# Nanobody variants against the toxin YoeB

A phenylalanine on one strand of the toxin YoeB marked the site for this nanobody, forming a nonpolar patch with leucine, valine and isoleucine side chains amid charged neighbours. The structures described here were predictions, and every binding outcome was computed from their interfaces rather than measured.

Target sequence: MSSRLLSWTDEAWSDYLYWQNQDKKTLKRINKLINDTKRSPFEGIGKPEPLKENLSGFWSRRIDDTNRLVYAIEDSAIVIISCRYHY

Starting nanobody, numbered sequentially like the target: EVQLVESGGGLVKPGGSLRLSCAASGFTISSSLMAWFRQAPGKEREFVSAILLGRFTSYARSVKGRFTISRDNAKNSLYLQMNSLRAEDTAVYYCAAIRVRNLGSPDFEFEYWGQGTLVTVSS

Predicted complex (target, then binder):
Amino acid sequence: MSSRLLSWTDEAWSDYLYWQNQDKKTLKRINKLINDTKRSPFEGIGKPEPLKENLSGFWSRRIDDTNRLVYAIEDSAIVIISCRYHY
Amino acid sequence: EVQLVESGGGLVKPGGSLRLSCAASGFTISSSLMAWFRQAPGKEREFVSAILLGRFTSYARSVKGRFTISRDNAKNSLYLQMNSLRAEDTAVYYCAAIRVRNLGSPDFEFEYWGQGTLVTVSS
């Protein structure tokens, strides 16, 4: 089912640890979004949207009003680029 | 203060090559989406190429296979190698940046822009 590796940038990992220490509800939401992304990279919870048409493979899902999960889809990996802040 | 300063523009004949540079100061390019845009006289500014994390690259269809984006984190600089240049590549080329933490909206706007460097392709 999930054939892609899950990878993290240093910034994304720092974001994840921030949530682990500061807000477990937000961390649980991020975990659900990541699991859903592994199952279906382009559809599902959090209103997945491509960032711009000319940035192929870059996507966003809503964590909450202030925060987004930004990720990239490669043939062999899902790369979590950030999971804190947006704009 | 954040600055992006482009250089390397000039006059070149069709079929020629040119390498543009963009020196960044006031922020670290390694944690940013870096991009090149261009604007020809009388036309809207258009996307040329982008690079994220040194490995996620994107190119406009009109330049793919001819242009190569790259960066040097140690020099905090972005590059655009332009080969097989054509008259329609004539434009002012702009370097642009947005920090990764501000990438969350499909209609995001780049935070920082350079002043541009002119490329003229003419016989």
């Amino acid at each position: 089912m999930s054939s892609r590796l899950l990878s993290w940038t240093d910034e994304a990992w720092s974001d994840y640890l921030y949530w682990q220490n500061q807000d477990k509800k937000t961390l649980k939401r991020i975990n659900k979004l990541i699991n859903d992304t592994k199952r279906s990279p382009f559809e599902g919870i959090g209103k997945p949207e491509p960032l711009k048409e000319n940035l192929s493979g870059f996507w966003s899902r809503r964590i909450d009003d202030t925060n987004r999960l930004v990720y990239a889809i490669e043939d062999s990996a899902i790369v979590i680029i950030s999971c804190r802040y947006h704009y | 203060e954040v600055q992006l300063v482009e250089s390397g523009g000039g006059l070149v004949k069709p079929g020629g090559s040119l390498r543009l540079s963009c020196a960044a100061s006031g922020f670290t390019i390694s944690s940013s989406l870096m991009a090149w845009f261009r604007q020809a006289p009388g036309k809207e500014r258009e996307f040329v190429s982008a690079i994220l994390l040194g490995r996620f690259t994107s190119y406009a269809r009109s330049v793919k296979g001819r242009f190569t984006i790259s960066r040097d984190n140690a020099k905090n600089s972005l590059y655009l190698q332009m080969n097989s240049l054509r008259a329609e590549d004539t434009a002012v080329y702009y370097c642009a940046a947005i920090r990764v933490r501000n990438l969350g909206s499909p209609d995001f706007e780049f935070e920082y822009w350079g002043q541009g460097t002119l490329v003229t392709v003419s016989s």

In the starting model that phenylalanine, Phe58, lay against Leu52 and Phe56 of the binder's CDR2, while CDR3 reached target residues including Leu51, Lys52 and Tyr85. Each round mutated the reference, meaning the best binder so far, which at first was the starting nanobody.

Round 1. Gly104Ala with Pro106Ile, set against the reference, gave the predicted advantage to the variant. Gly104 had hydrogen-bonded to target Ser60, whereas Ala104 paired backbones with Arg68 and touched Arg84. Pro106 had rested on target Glu49 and Leu51, whereas Ile106 met Asp65, Thr66 and Arg68, bonding to the last through its backbone. Binder Arg101 also gained a hydrogen bond to target His86, suggesting that CDR3 had resettled. Both mutations were kept.

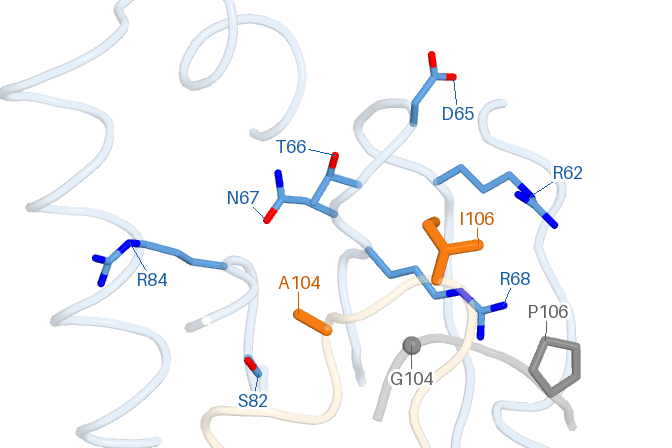
Gly104Ala and Pro106Ile, with old side chains in gray, new ones in orange, and target residues including Asp65, Arg68 and Arg84 in blue. The close-ups each come from a single predicted structure, whose polar contacts are dashed; the text follows the consensus of the predictions, so the two can differ.

Round 2. Leu33Tyr with Leu103Ile made for a far worse predicted binder than the reference. Leu33 had only grazed target Leu55, while Leu103 had sat against Leu51 and Val70. The variant could not be placed reliably, so neither tyrosine's bulk nor isoleucine's branching could be singled out. Both were dropped.

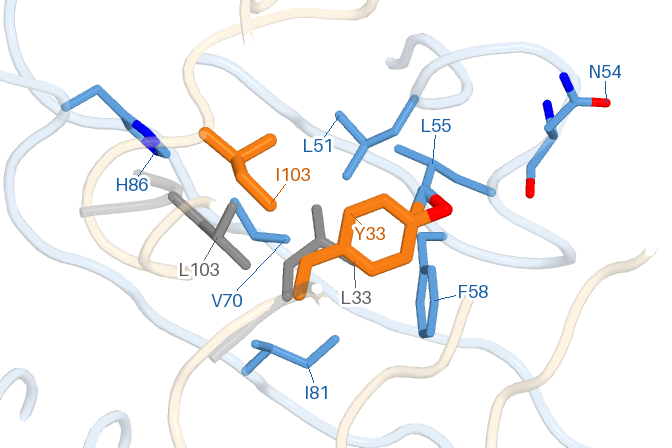
Leu33Tyr and Leu103Ile with target Leu51, Leu55, Phe58 and Val70.

Round 3. Introduced into the reference, Ala104Gly produced a loss in predicted binding. The reversion removed the methyl group beside target Arg84 and left the pose uncertain. Glycine could still make the backbone bond to target Arg68 in principle, so alanine probably helped through packing or by stiffening the loop. Ala104 stayed.

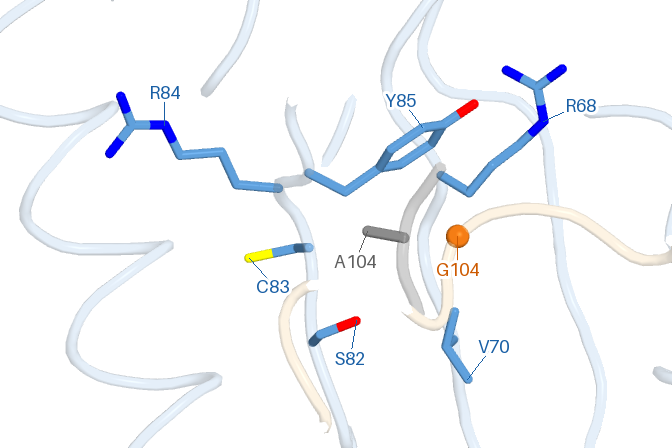
Ala104Gly with target Arg68, Ser82, Cys83 and Arg84.

Round 4. With Arg55Asn in place, modelled binding was weaker than for the reference. Arg55 in CDR2 had formed a salt bridge with target Glu74, which a short, neutral amide cannot reproduce. That loss was the likely cause, although no dependable structure emerged. Arginine was retained.

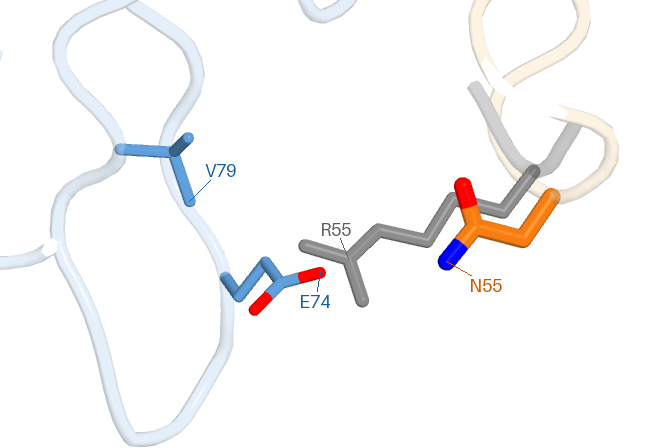
Arg55Asn laid onto the earlier design's pose, with target Glu74 and Val79.

Round 5. After Asn102Ile, the computed affinity was far lower than the reference's. Asn102 had only brushed target Tyr85 and His86, and the variant's placement was unresolved, so contacts did not explain the drop. Asparagine may have supported a CDR3 conformation that a β-branched residue disfavors. The mutation was discarded.

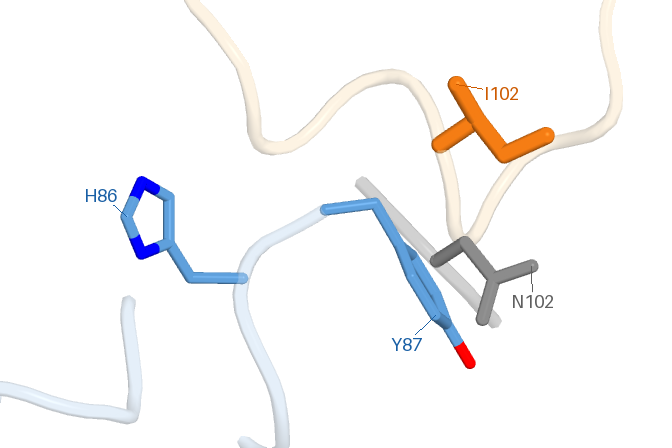
Asn102Ile with target His86 and Tyr87.

Round 6. Ala104Asp was predicted to leave the nanobody less able to bind than the reference. Although Ala104 had contacted the positively charged target residues Arg68 and Arg84, the acidic variant found no convincing pose. Taken with the glycine result, this suggested a snug space suited to a methyl group. Alanine remained.

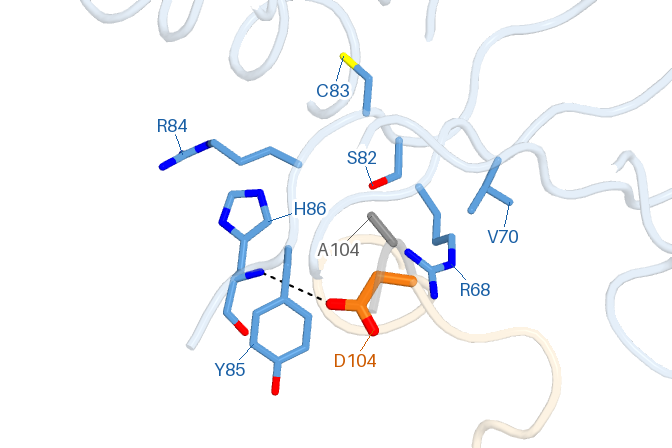
Ala104Asp with target Arg68, Val70 and Arg84.

Round 7. Phe56Leu with Phe108Trp, compared with the reference, came out ahead in predicted binding. Leu56 kept the old ring's contacts with target Phe58, Ala72 and Glu74, though not Val79. Trp108, like Phe108, lay against target Leu51 and Lys52 and bonded to Lys52 through its backbone. The larger indole may have covered that loop better, but such similar contacts could not assign the credit. Both mutations entered the reference.

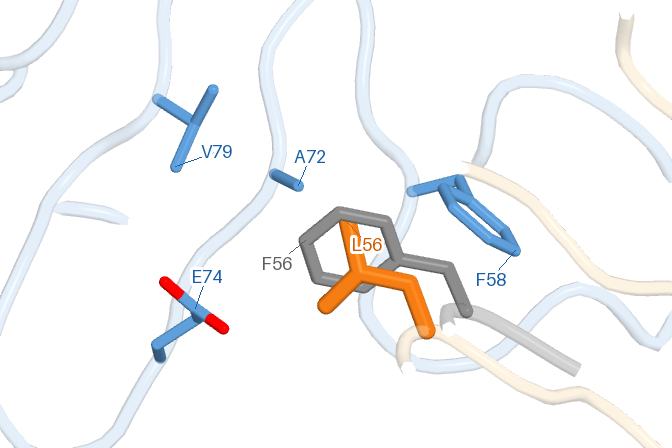
Phe56Leu with target Phe58, Ala72, Glu74 and Val79.

Round 8. Val100Asn with Ser105His made for a much poorer binder than the reference in the prediction. Val100 had leaned on target Glu11 and Ile81, and Ser105 on Tyr85. An amide beside nonpolar Ile81 or crowding by the histidine ring could have been responsible, but there was no trustworthy pose to inspect. Neither was kept.

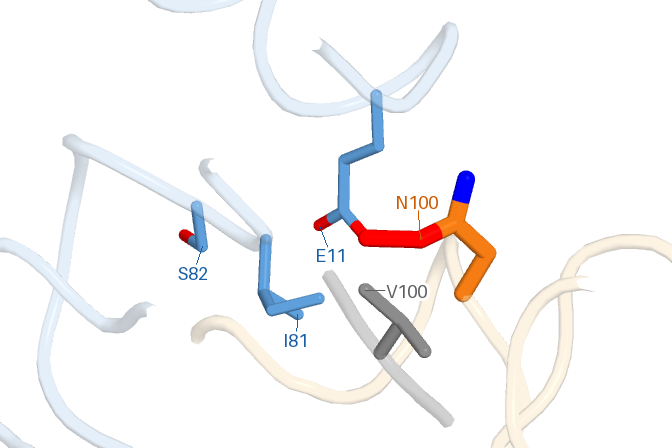
Val100Asn with target Glu11, Ile81 and Ser82.

Round 9. Introduced into the reference, Trp108Gly produced a large loss in computed binding. The packing against target Leu51 and Lys52 gave way to faint contact with Lys52 and Glu53. Hydrogen bonds from binder Arg101 to target His86 and from binder Ala104 to target Arg68 also vanished, suggesting that the ring had braced much of CDR3. Trp108 stayed.

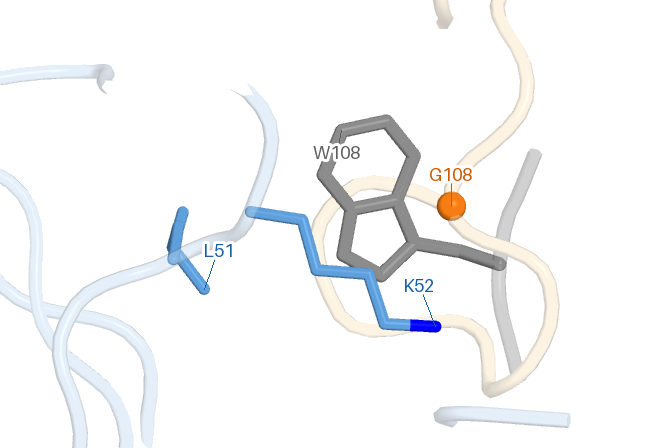
Trp108Gly with target Leu51 and Lys52.

Round 10. With Leu52Ile and Leu103Asn in place, predicted binding was far weaker than for the reference. Leu52 had covered target Phe58 and Ile81, and Leu103 had met Leu51 and Val70. One mutation reshaped a hydrophobic side chain and the other substituted a polar one, and either might have spoiled the fit. The new contacts were uncertain, and both leucines remained.

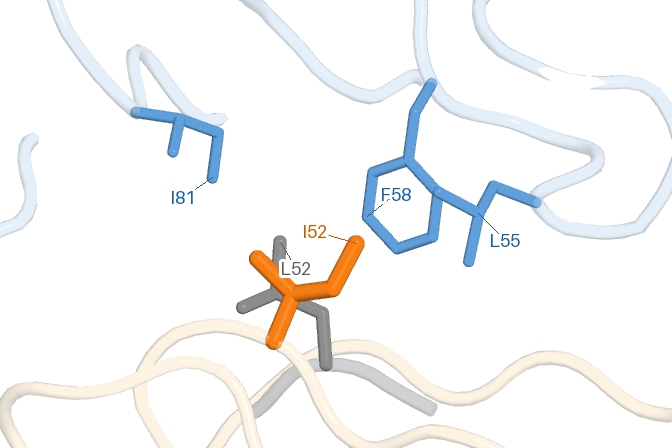
Leu52Ile with target Leu55, Phe58 and Ile81.

Round 11. After Leu33Ile and Asn102Pro, the expected affinity fell far below the reference's. Leu33 had skimmed target Leu55 and Phe58, and Asn102 had skimmed His86, contacts too light to explain the result. Proline may have distorted CDR3, but the variant gave no reliable complex. The pair was dropped.

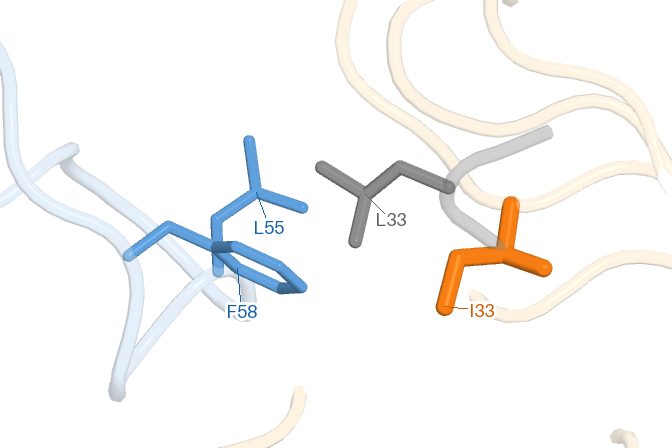
Leu33Ile with target Leu55 and Phe58.

Round 12. Phe110Trp was predicted to leave the nanobody better able to bind than the reference. Phe110 had made no consistent contact, whereas Trp110 just reached target Lys52 and Glu53. Binder framework residues Phe37 and Phe47 now met target Glu53, with Phe47 leaving Asn54. The benefit may therefore have been indirect, with the indole adjusting how the framework sat against that loop. The variant became the reference.

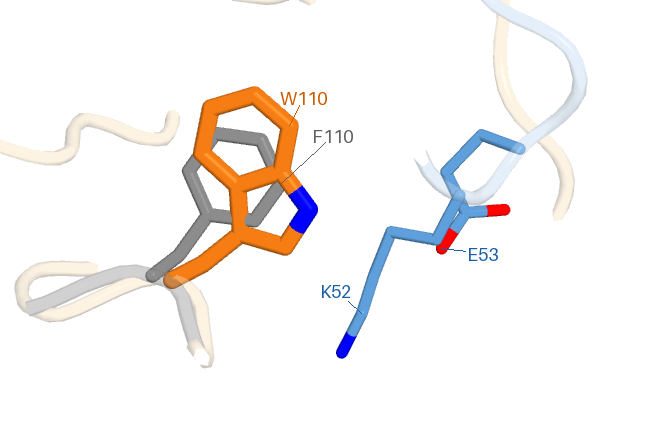
Phe110Trp with target Lys52 and Glu53.

Round 13. Ser58Asp with Leu103Phe, weighed against the reference, left a large predicted advantage with the reference. Ser58 had nestled against target Leu55 and Phe58 while hydrogen-bonding to Ser56. Asp58 bonded to the backbone of target Ser56 and Gly57 but lost that packing. Phe103 added target Leu51 and Ile81 to the leucine's Val70 contact, while the framework lost touch with Glu53. The added charge or bulk may have shifted the binder, and neither mutation was kept.

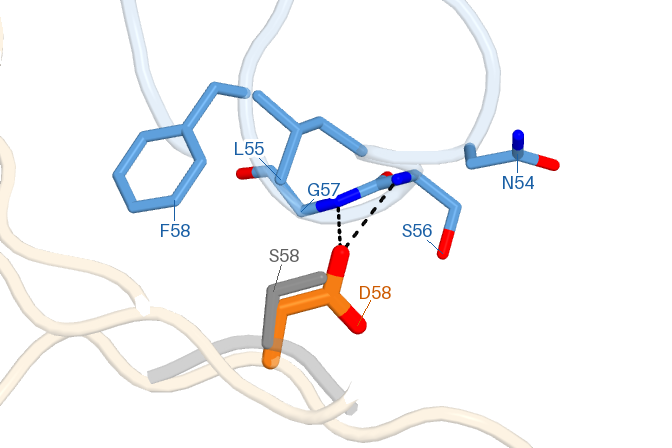
Ser58Asp with target Leu55, Ser56, Gly57 and Phe58.

Round 14. Leu56Thr with Ser58Gln made for a far worse modelled binder than the reference. Leu56 had by then spanned target Phe58, Ala72, Glu74 and Val79, whereas Thr56 hydrogen-bonded to Glu74 and the Asp75 backbone. Gln58 preserved the bonds to target Ser56 but gave up Leu55 and Phe58. New polar contacts apparently did not repay the lost nonpolar packing, and the reference stood.

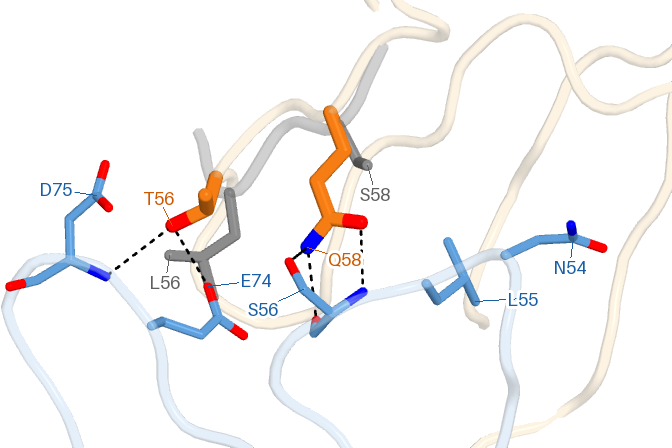
Leu56Thr and Ser58Gln, with the old binder laid onto the new pose, beside target Leu55, Ser56, Glu74 and Asp75.

Round 15. Introduced alone into the reference, Leu103Asn produced a large loss in predicted binding. Leu103 had rested on target Val70, where an amide would probably shed water without finding hydrogen-bond partners. The pose was unresolved, but the result suggested that this mutation could have sufficed for the loss in round 10. Leucine was retained.

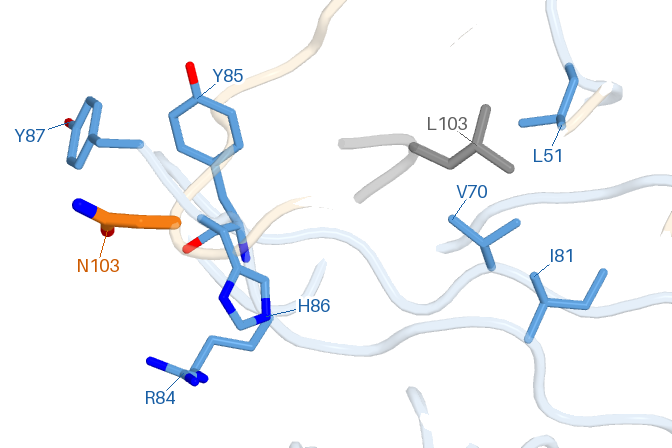
Leu103Asn laid onto the earlier design's pose, with target Leu51, Val70 and Ile81.

Round 16. With Ser58His and Trp110Gln in place, computed binding was much weaker than for the reference. Histidine put a ring where serine had fitted against target Leu55, Ser56 and Phe58, and glutamine removed the indole near Lys52 and Glu53. No credible arrangement emerged, and either change might have contributed. Both were discarded.

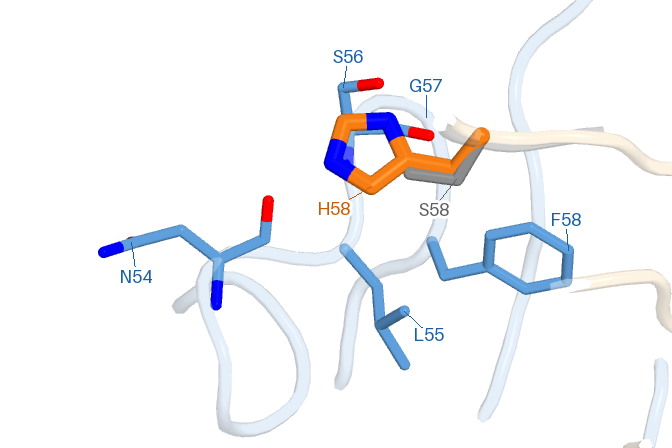
Ser58His laid onto the earlier design's pose, with target Leu55, Ser56 and Phe58.

Round 17. After Ser58His and Ile106Trp, the predicted affinity was lower than the reference's. His58 touched target Leu55, Ser56 and Gly57 without serine's hydrogen bonds. Trp106 kept isoleucine's contact with target Arg68, adding Arg62 and a bond to the Asp65 backbone. However, binder Ala104 lost its backbone pairing with Arg68 and the framework left target Glu53, so the larger residues may have displaced existing contacts. Neither was kept.

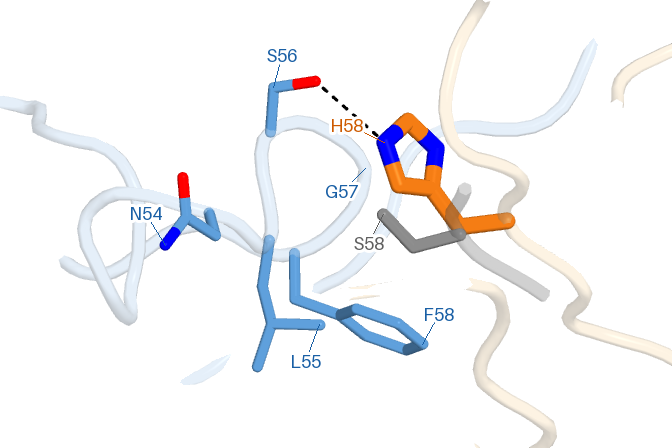
Ser58His with target Leu55, Ser56, Gly57 and Phe58.

The best design was the round 12 variant, carrying Phe56Leu, Gly104Ala, Pro106Ile, Phe108Trp and Phe110Trp. Its predicted binding ranked far above that of the start, and its interface was modelled with moderate confidence.

Final sequence: EVQLVESGGGLVKPGGSLRLSCAASGFTISSSLMAWFRQAPGKEREFVSAILLGRLTSYARSVKGRFTISRDNAKNSLYLQMNSLRAEDTAVYYCAAIRVRNLASIDWEWEYWGQGTLVTVSS

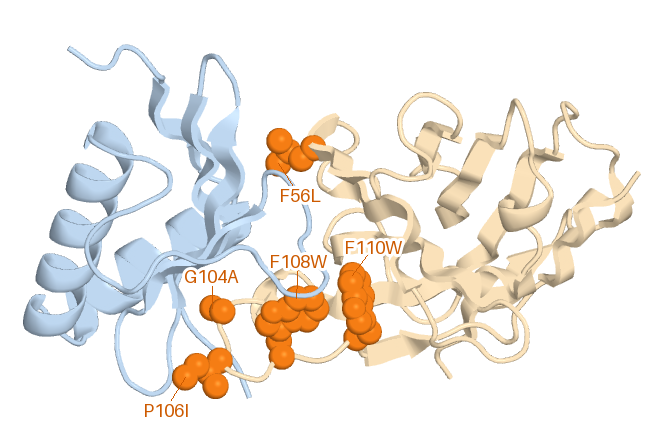
The whole final complex, with the target in pale blue, the binder in pale orange and the side chains that differ from the start as orange spheres.

The predictions favored a binder that covered YoeB's nonpolar strands and made polar contacts around them. In CDR2, that meant hydrophobic residues at 52 and 56 against target Phe58, and arginine at 55 opposite target Glu74. A small serine at 58 appeared to suit target Leu55 and Ser56, although it was only ever replaced alongside another mutation.

In CDR3, single mutations supported leucine at 103 against target Val70, alanine at 104 beside the target's Arg68 backbone, an aromatic ring at 108 over target Leu51 and Lys52, and tryptophan at 110 near target Glu53. Binder Val100 and Ile106 supplied further packing but were never tested alone. The predictions argued against polar residues at the hydrophobic positions, extra bulk or charge at 58, glycine or aspartate at 104, and replacing binder Asn102 with isoleucine, however light its contact looked.